A binder for this site has to reconcile two kinds of chemistry: positively charged arginine and lysine side chains, which favor acidic partners, lie among leucines, which favor nonpolar cover. The target is the archaeal DNA-binding protein MJ0691, and the binder is a nanobody.

Target sequence: MDVEEIKRKKLLELQKKLAEQQQQEEALLEAEMQKRALLRKILTPEARERLERIRLARPEFAEAVEVQLIQLAQLGRLPIPLSDEDFKALLERISALTKRKREIKIVRK

Starting nanobody: QVQLQESGGGLVQAGGSLRLSCAASGSSIEDMWAGWYRQAPGKQREFVAISTGDLRLYAGSVKGRFTISRDNAKNTVYLQMNSLEPEDTAVYYCNVFDDVNDYWGQGTQVTVSA

In silico complex, binder last:
């Protein structure tokens, strides 16, 4: 049994894992860029600025909003581009739906 | 299962009004998204209006002229179309959906003559 061969094989496995991790990170970044490009088509500049403020203050809510917007847009169920006025109204509806889902998941302490 | 039946289409002169109805049967649509779409000959189907709860959204070309509404007691969705233009000529489709279901009507013809 050659100890140097065992060490080399372990090093190659580590290098492979690191490369796979880097590739996964690159794929996630590319997906985020595509999401942002789609949102630029869906929302007017004022509505995008509002979404950015929400993303900074409440990132989980912002993500729920982004998912809903993209789903509705892909189904052709939104006026595109969505004005800031209409986006505000939609935000109130999405917030109500998100609270309803959270209330269903709430269990007694 | 929900079945949708549109009515109220027809021929109208430019500047006129029509009210489309979409009667749902089978189960309640109160908690679903409801919308109207239209398709002119040779064109793709386009969004007109959507409604859920108090939310009402409209395509830019119809905003201020068209109003979507509901009567939950009659399980019916409406589209009030005012100040009609020849460009509004199309088959109008009713749609209701939620996370699981997506139902469409068969369409009703609206023709606006100059």
């Amino acid at each position: 049994m050659d100890v140097e061969e065992i060490k080399r094989k372990k090093l190659l496995e580590l290098q492979k894992k690191l490369a796979e991790q880097q590739q996964q990170e690159e794929a996630l970044l590319e997906a985020e860029m595509q999401k942002r490009a789609l949102l630029r088509k869906i929302l007017t500049p004022e509505a995008r600025e509002r979404l950015e403020r929400i993303r900074l203050a409440r990132p989980e809510f912002a993500e729920a909003v982004e998912v809903q917007l993209i789903q509705l847009a892909q189904l052709g169920r939104l006026p595109i581009p969505l004005s800031d006025e209409d986006f505000k109204a939609l935000l109130e509806r999405i917030s109500a739906l998100t609270k309803r889902k959270r209330e269903i998941k709430i269990v007694r302490k | 299962q929900v079945q949708l039946q549109e009515s109220g289409g027809g021929l109208v002169q430019a500047g006129g009004s029509l009210r489309l109805s979409c009667a749902a049967s089978g189960s309640s649509i109160e908690d679903m998204w409801a919308g109207w779409y239209r398709q002119a000959p040779g064109k793709q189907r386009e969004f007109v209006a959507i409604s859920t709860g108090d939310l009402r959204l409209y395509a830019g070309s119809v905003k201020g002229r068209f109003t979507i509404s509901r009567d939950n007691a009659k399980n019916t969705v409406y589209l009030q179309m005012n100040s009609l233009e020849p460009e509004d000529t199309a088959v109008y489709y009713c749609n209701v959906f939620d996370d699981v279901n997506d139902y469409w009507g068969q369409g009703t013809q609206v023709t606006v003559s100059a």

Numbering runs sequentially along each chain, not by an antibody scheme. All structures here are computer predictions, and every effect is calculated from the modelled interface rather than measured.

The starting design, the first running best, surrounds the target's loop residue Arg77 with Tyr37, Phe47, Ile50, Phe97 and Asp102. Its CDR2 lies against the target helix carrying Arg93, and its framework Lys63 pairs with target Asp86. Each mutant is made from the running best and compared with it.

The first mutant combines Ile50→Trp and Leu55→Trp in CDR2, and predicted affinity decreases sharply. Ile50 rests against target Arg77, and Leu55 against target Ala89, Leu90 and Arg93. With the tryptophans, no reliable complex is modelled. Crowding is plausible, though neither change is isolated.

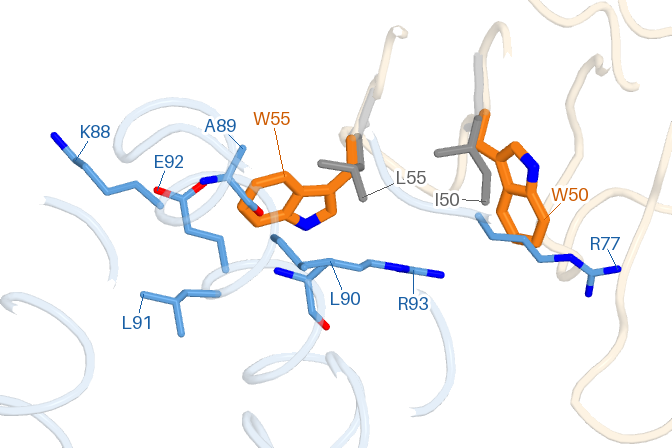
Ile50→Trp and Leu55→Trp laid onto the earlier pose near target Arg77, Ala89, Leu90 and Arg93, with old side chains gray, new ones orange and target residues blue. Throughout, dashed lines are the polar contacts of just the one model drawn; only those that persist from model to model count as bonds in the text.

Thr52→Glu in CDR2 with Asn95→Glu in CDR3 increases predicted affinity greatly. Thr52's hydrogen bond to target Arg93 becomes a salt bridge, and Glu52 also reaches target Leu97. Asn95 only grazes target Arg77, whereas Glu95 forms a salt bridge with it. Charge complementarity probably helps, with the credit undivided. This mutant becomes the running best.

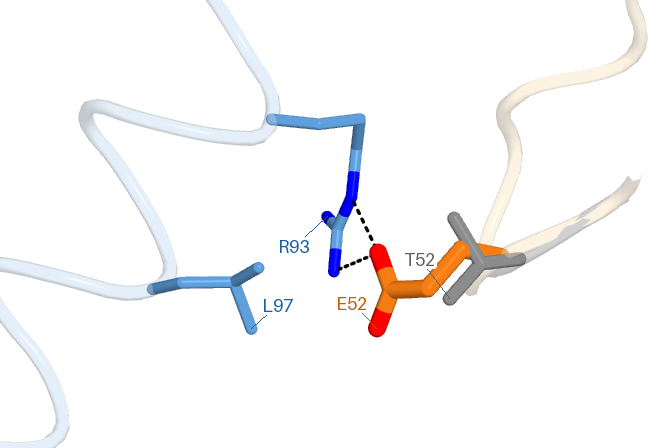
Thr52→Glu beside target Arg93 and Leu97.

With Glu52→Asp and Glu95→Asn, predicted affinity falls steeply. The shorter Asp52 still pairs with target Arg93 but misses Leu97, and Asn95 gives up the bridge to target Arg77. Binder Phe97 also leaves target Leu72, while binder Tyr37 gains a hydrogen bond to the backbone of target Gly76. An acid at 52 is evidently not enough on its own.

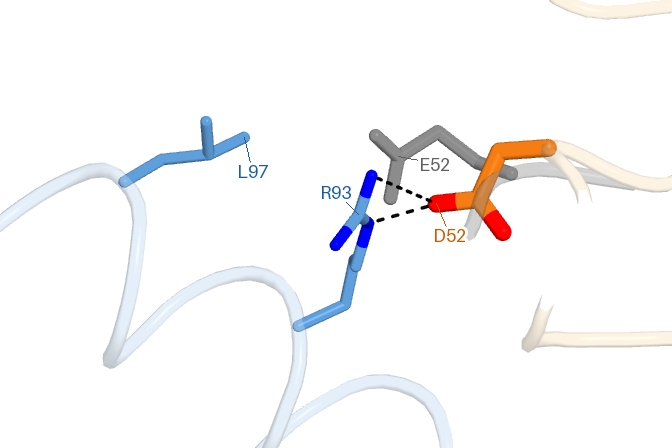
Glu52→Asp beside target Arg93 and Leu97.

Glu52→Ile together with Phe97→Asp in CDR3 causes a large decrease in predicted affinity. The changes remove the charge facing target Arg93 and the ring lying on target Leu72 and Arg77. The model cannot place this mutant with confidence, so the new contacts are unknown.

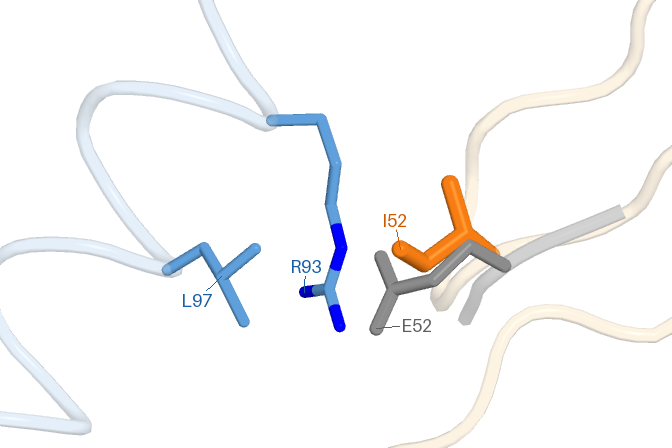
Glu52→Ile near target Arg93 and Leu97.

Phe97→Met alone also lowers predicted affinity sharply, leaving no dependable pose. Methionine is nonpolar but flexible, which suggests that target Leu72 and Arg77 need the broad, flat face of a ring.

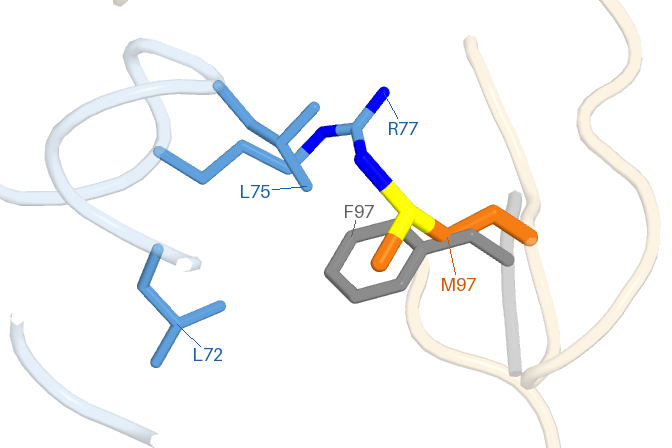
Phe97→Met near target Leu72, Leu75 and Arg77.

For Leu55→Phe, predicted affinity decreases. Phenylalanine touches the same target residues as leucine: Ala89, Leu90 and Arg93. The contacts do not explain the loss, though a smaller side chain may fit this helix surface better.

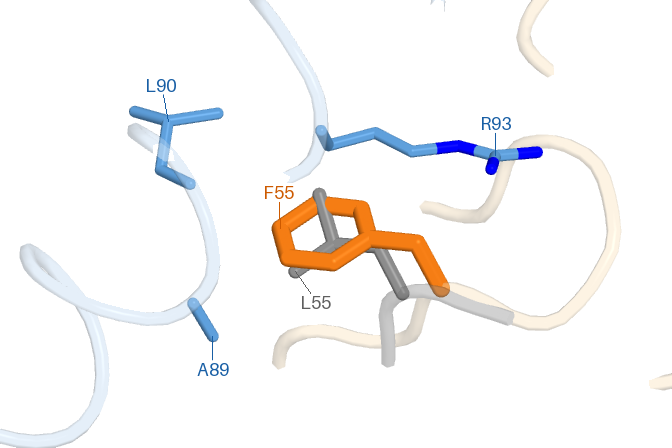
Leu55→Phe against target Ala89, Leu90 and Arg93.

Pairing Ile50→Tyr with Glu52→Leu drives predicted affinity far down, and the binding geometry becomes uncertain. A bulky ring replaces the isoleucine next to target Arg77, and leucine cannot reproduce Glu52's polar link to target Arg93. Either could be responsible.

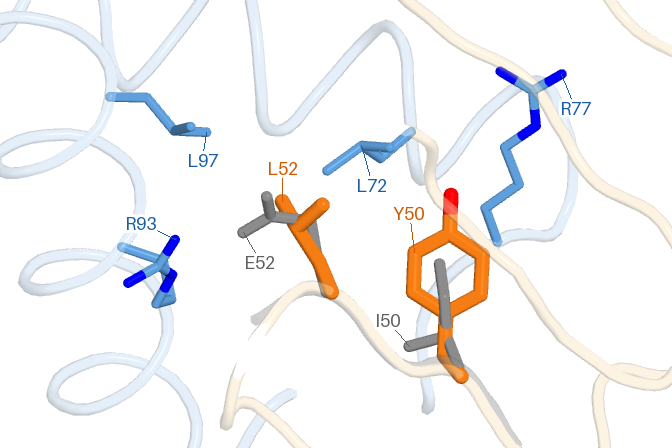
Ile50→Tyr and Glu52→Leu laid onto the earlier pose near target Leu72, Arg77, Arg93 and Leu97.

Phe97→Asn brings a large drop in predicted affinity. The nanobody shifts to a different pose, where Asn97 merely brushes target Arg53 instead of covering Leu72 and Arg77. The ring apparently helps hold the binder in position.

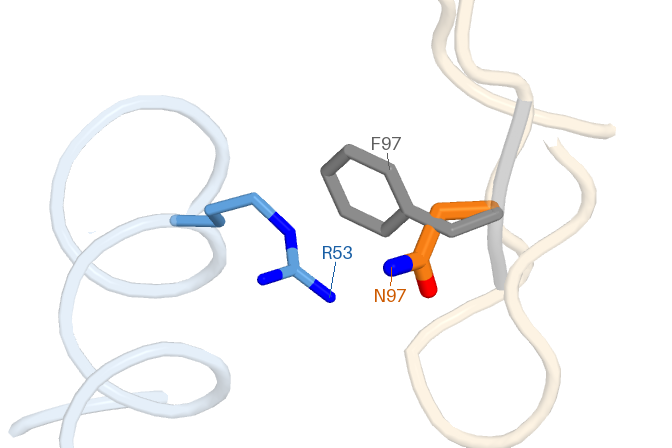
Phe97→Asn near target Arg53, with the old binder laid onto the new pose.

Predicted affinity increases with Ile50→Leu and the CDR3 change Asp102→Glu. Asp102, bridged to target Arg77 at the start, has little contact with it in the running best; the longer Glu102 restores the salt bridge. Leu50 touches target Arg77 and Leu78 only lightly, where isoleucine sits firmly against Arg77. The extra reach at 102 is a likely explanation, but it is not tested alone. Both changes carry forward.

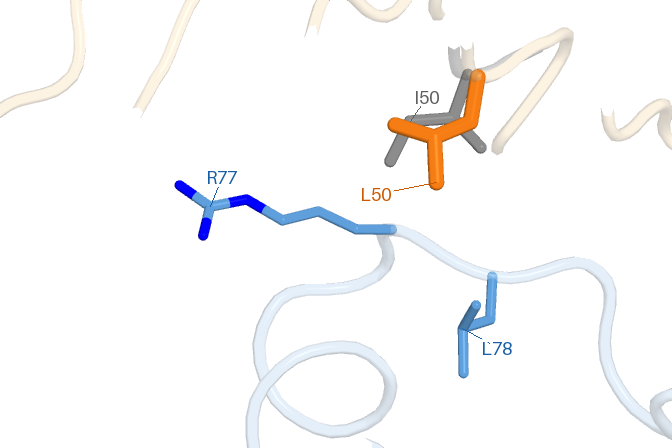
Ile50→Leu beside target Arg77 and Leu78.

Glu95→Leu plus Asp99→Gly, both in CDR3, decreases predicted affinity greatly. The acids form salt bridges in the running best, Glu95 with target Arg77 and Asp99 with target Lys101. Neither replacement can pair with a charge, and no trustworthy pose emerges.

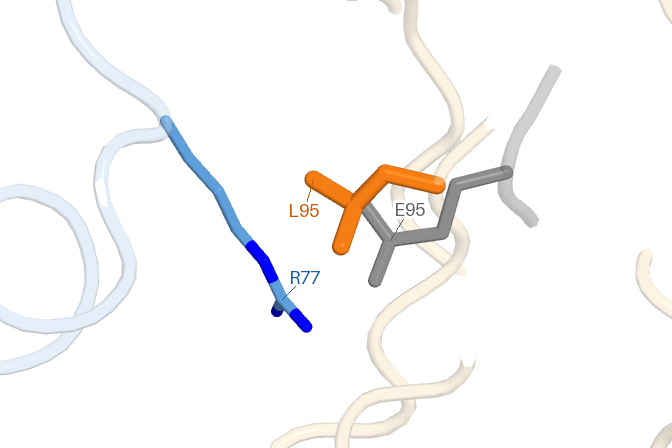
Glu95→Leu near target Arg77.

When Gly53→Lys in CDR2 accompanies Phe97→Gly, predicted affinity is far lower and the complex is unresolved. Gly53 lies at the edge of target Arg93, where lysine could be repelled. However, changes at 97 are damaging by themselves, so losing the ring could account for the result.

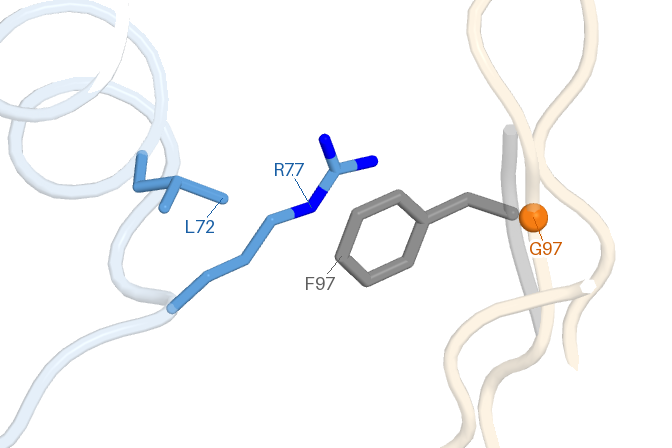
Phe97→Gly laid onto the earlier pose near target Leu72 and Arg77.

Leu50→Asn and Glu95→Ile together reduce predicted affinity by a wide margin. Asn50 gains a hydrogen bond to the backbone of target Arg77, and binder Tyr37 gains one to that of target Gly76. But Ile95 scarcely meets Arg77, and binder Asp99 loses target Lys101. The new hydrogen bonds seem a poor exchange for the salt bridges.

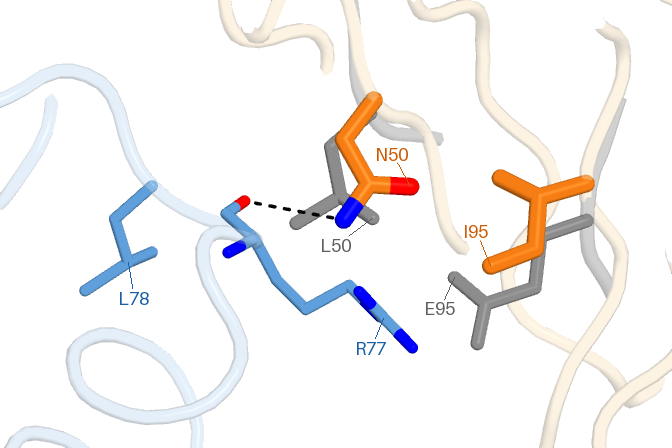
Leu50→Asn and Glu95→Ile beside target Arg77 and Leu78.

Glu52→His increases predicted affinity. The salt bridge to target Arg93 disappears, but His52 hydrogen-bonds to that arginine through its own backbone and lies against both Arg93 and Leu97. Binder Trp33 now contacts Arg93 too. Close packing by a polar ring appears to be worth more here than charge, and this mutant takes over as the running best.

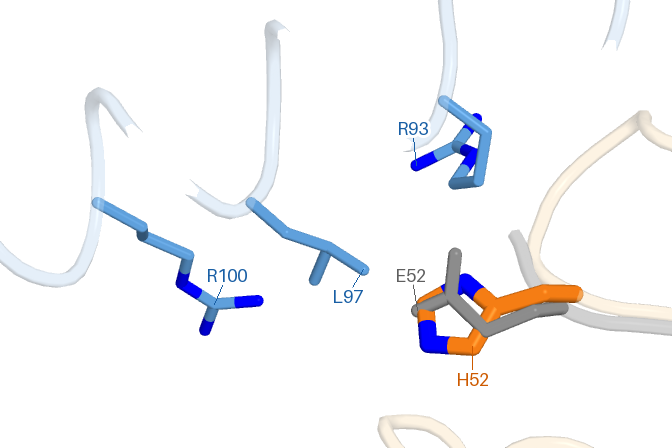
Glu52→His among target Arg93, Leu97 and Arg100.

Leu57→Ile in CDR2 leaves predicted affinity essentially unchanged. Isoleucine keeps target Pro79 and Asp86 and adds Leu82, while binder Trp33 loses target Arg93. Gain and loss may cancel, and Leu57 stays.

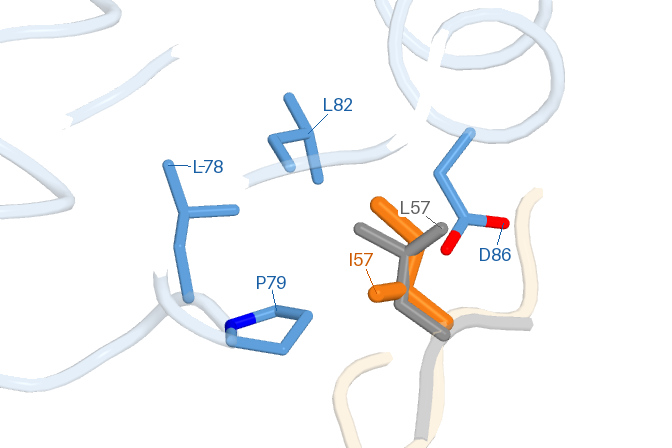
Leu57→Ile beside target Leu78, Pro79, Leu82 and Asp86.

With Leu57→Tyr, predicted affinity decreases sharply and no convincing pose is found. The space by target Pro79 and Asp86 accepts either leucine isomer but is probably too tight for a phenol ring.

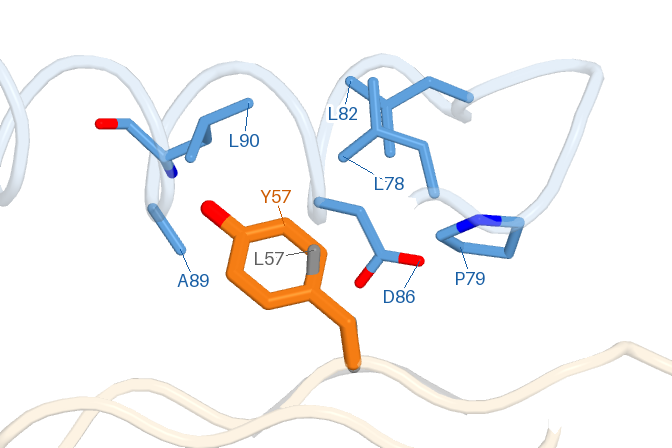
Leu57→Tyr laid onto the earlier pose near target Pro79, Leu82, Asp86 and Leu90.

His52→Asp with Gly53→Gln gives much lower predicted affinity. Asp52 forms a salt bridge with target Arg93, and Gln53 leans on the same arginine. Yet the backbone hydrogen bond, the contact with target Leu97 and binder Trp33's contact with Arg93 all vanish. As in the earlier Asp52 mutant, charge seems unable to replace packing, although Gln53 may share the blame.

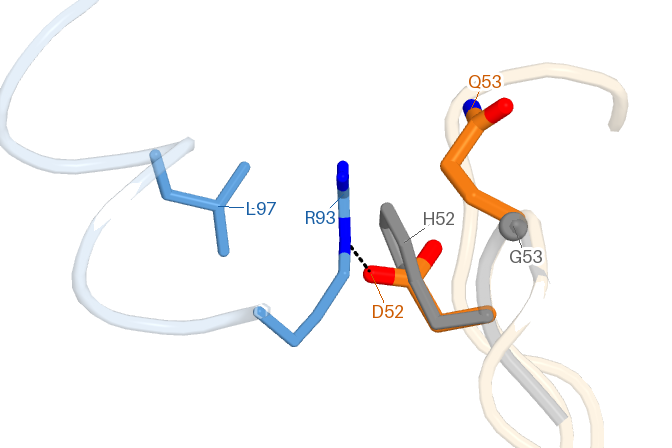
His52→Asp and Gly53→Gln beside target Arg93 and Leu97.

Asp31→Tyr in CDR1 combined with Phe97→Glu produces a steep decrease in predicted affinity, with no credible pose. Asp31's salt bridge to target Arg100 is removed along with the ring on target Leu72 and Arg77. Given the sensitivity of position 97, this says little about Asp31 itself.

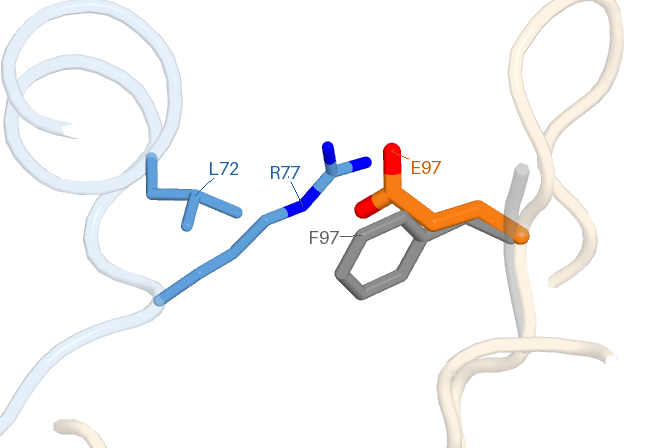
Phe97→Glu laid onto the earlier pose near target Leu72 and Arg77.

The best design overall is the His52 mutant, which differs from the start by Ile50→Leu, Thr52→His, Asn95→Glu and Asp102→Glu. Its interface is modelled with confidence, and its predicted affinity is far above the starting design's.

Best design: QVQLQESGGGLVQAGGSLRLSCAASGSSIEDMWAGWYRQAPGKQREFVALSHGDLRLYAGSVKGRFTISRDNAKNTVYLQMNSLEPEDTAVYYCEVFDDVNEYWGQGTQVTVSA

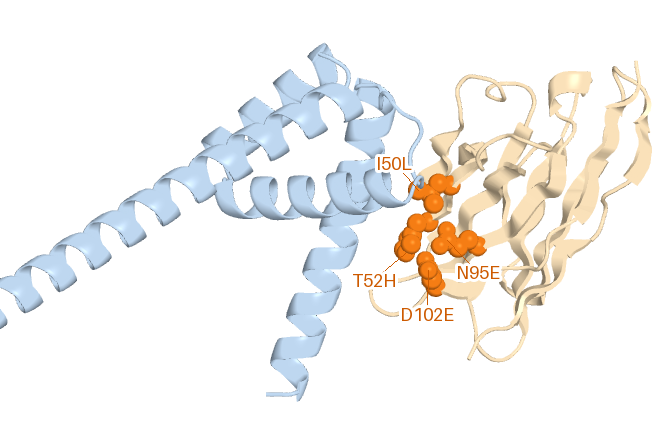
The whole final complex, with the target pale blue, the binder pale orange and side chains that differ from the start as orange spheres.

The predictions favor a binder that meets target Arg77 with both rings and acids. Binder Phe97, which also covers target Leu72, has the clearest support, since every replacement tried fares much worse. Tyr37 and Phe47 add aromatic packing, and Glu95 and Glu102 supply salt bridges, although neither glutamate is tested alone.

At target Arg93 and Leu97, the predictions prefer a polar side chain at binder position 52 that reaches both, with histidine ahead of glutamate and Trp33 packed alongside. Medium aliphatic side chains suit the rest of CDR2: leucine at 50 and 55, and leucine or isoleucine at 57. Binder Asp31, Asp99 and Lys63 complete the interface by pairing with target Arg100, Lys101 and Asp86, respectively, with their individual worth unknown.

The predictions argue against losing the ring at 97 or putting aromatics at 55 or 57. On the weaker evidence of paired changes, they also disfavor aromatics at 50, aspartate or purely nonpolar side chains at 52, and giving up the acid at 95.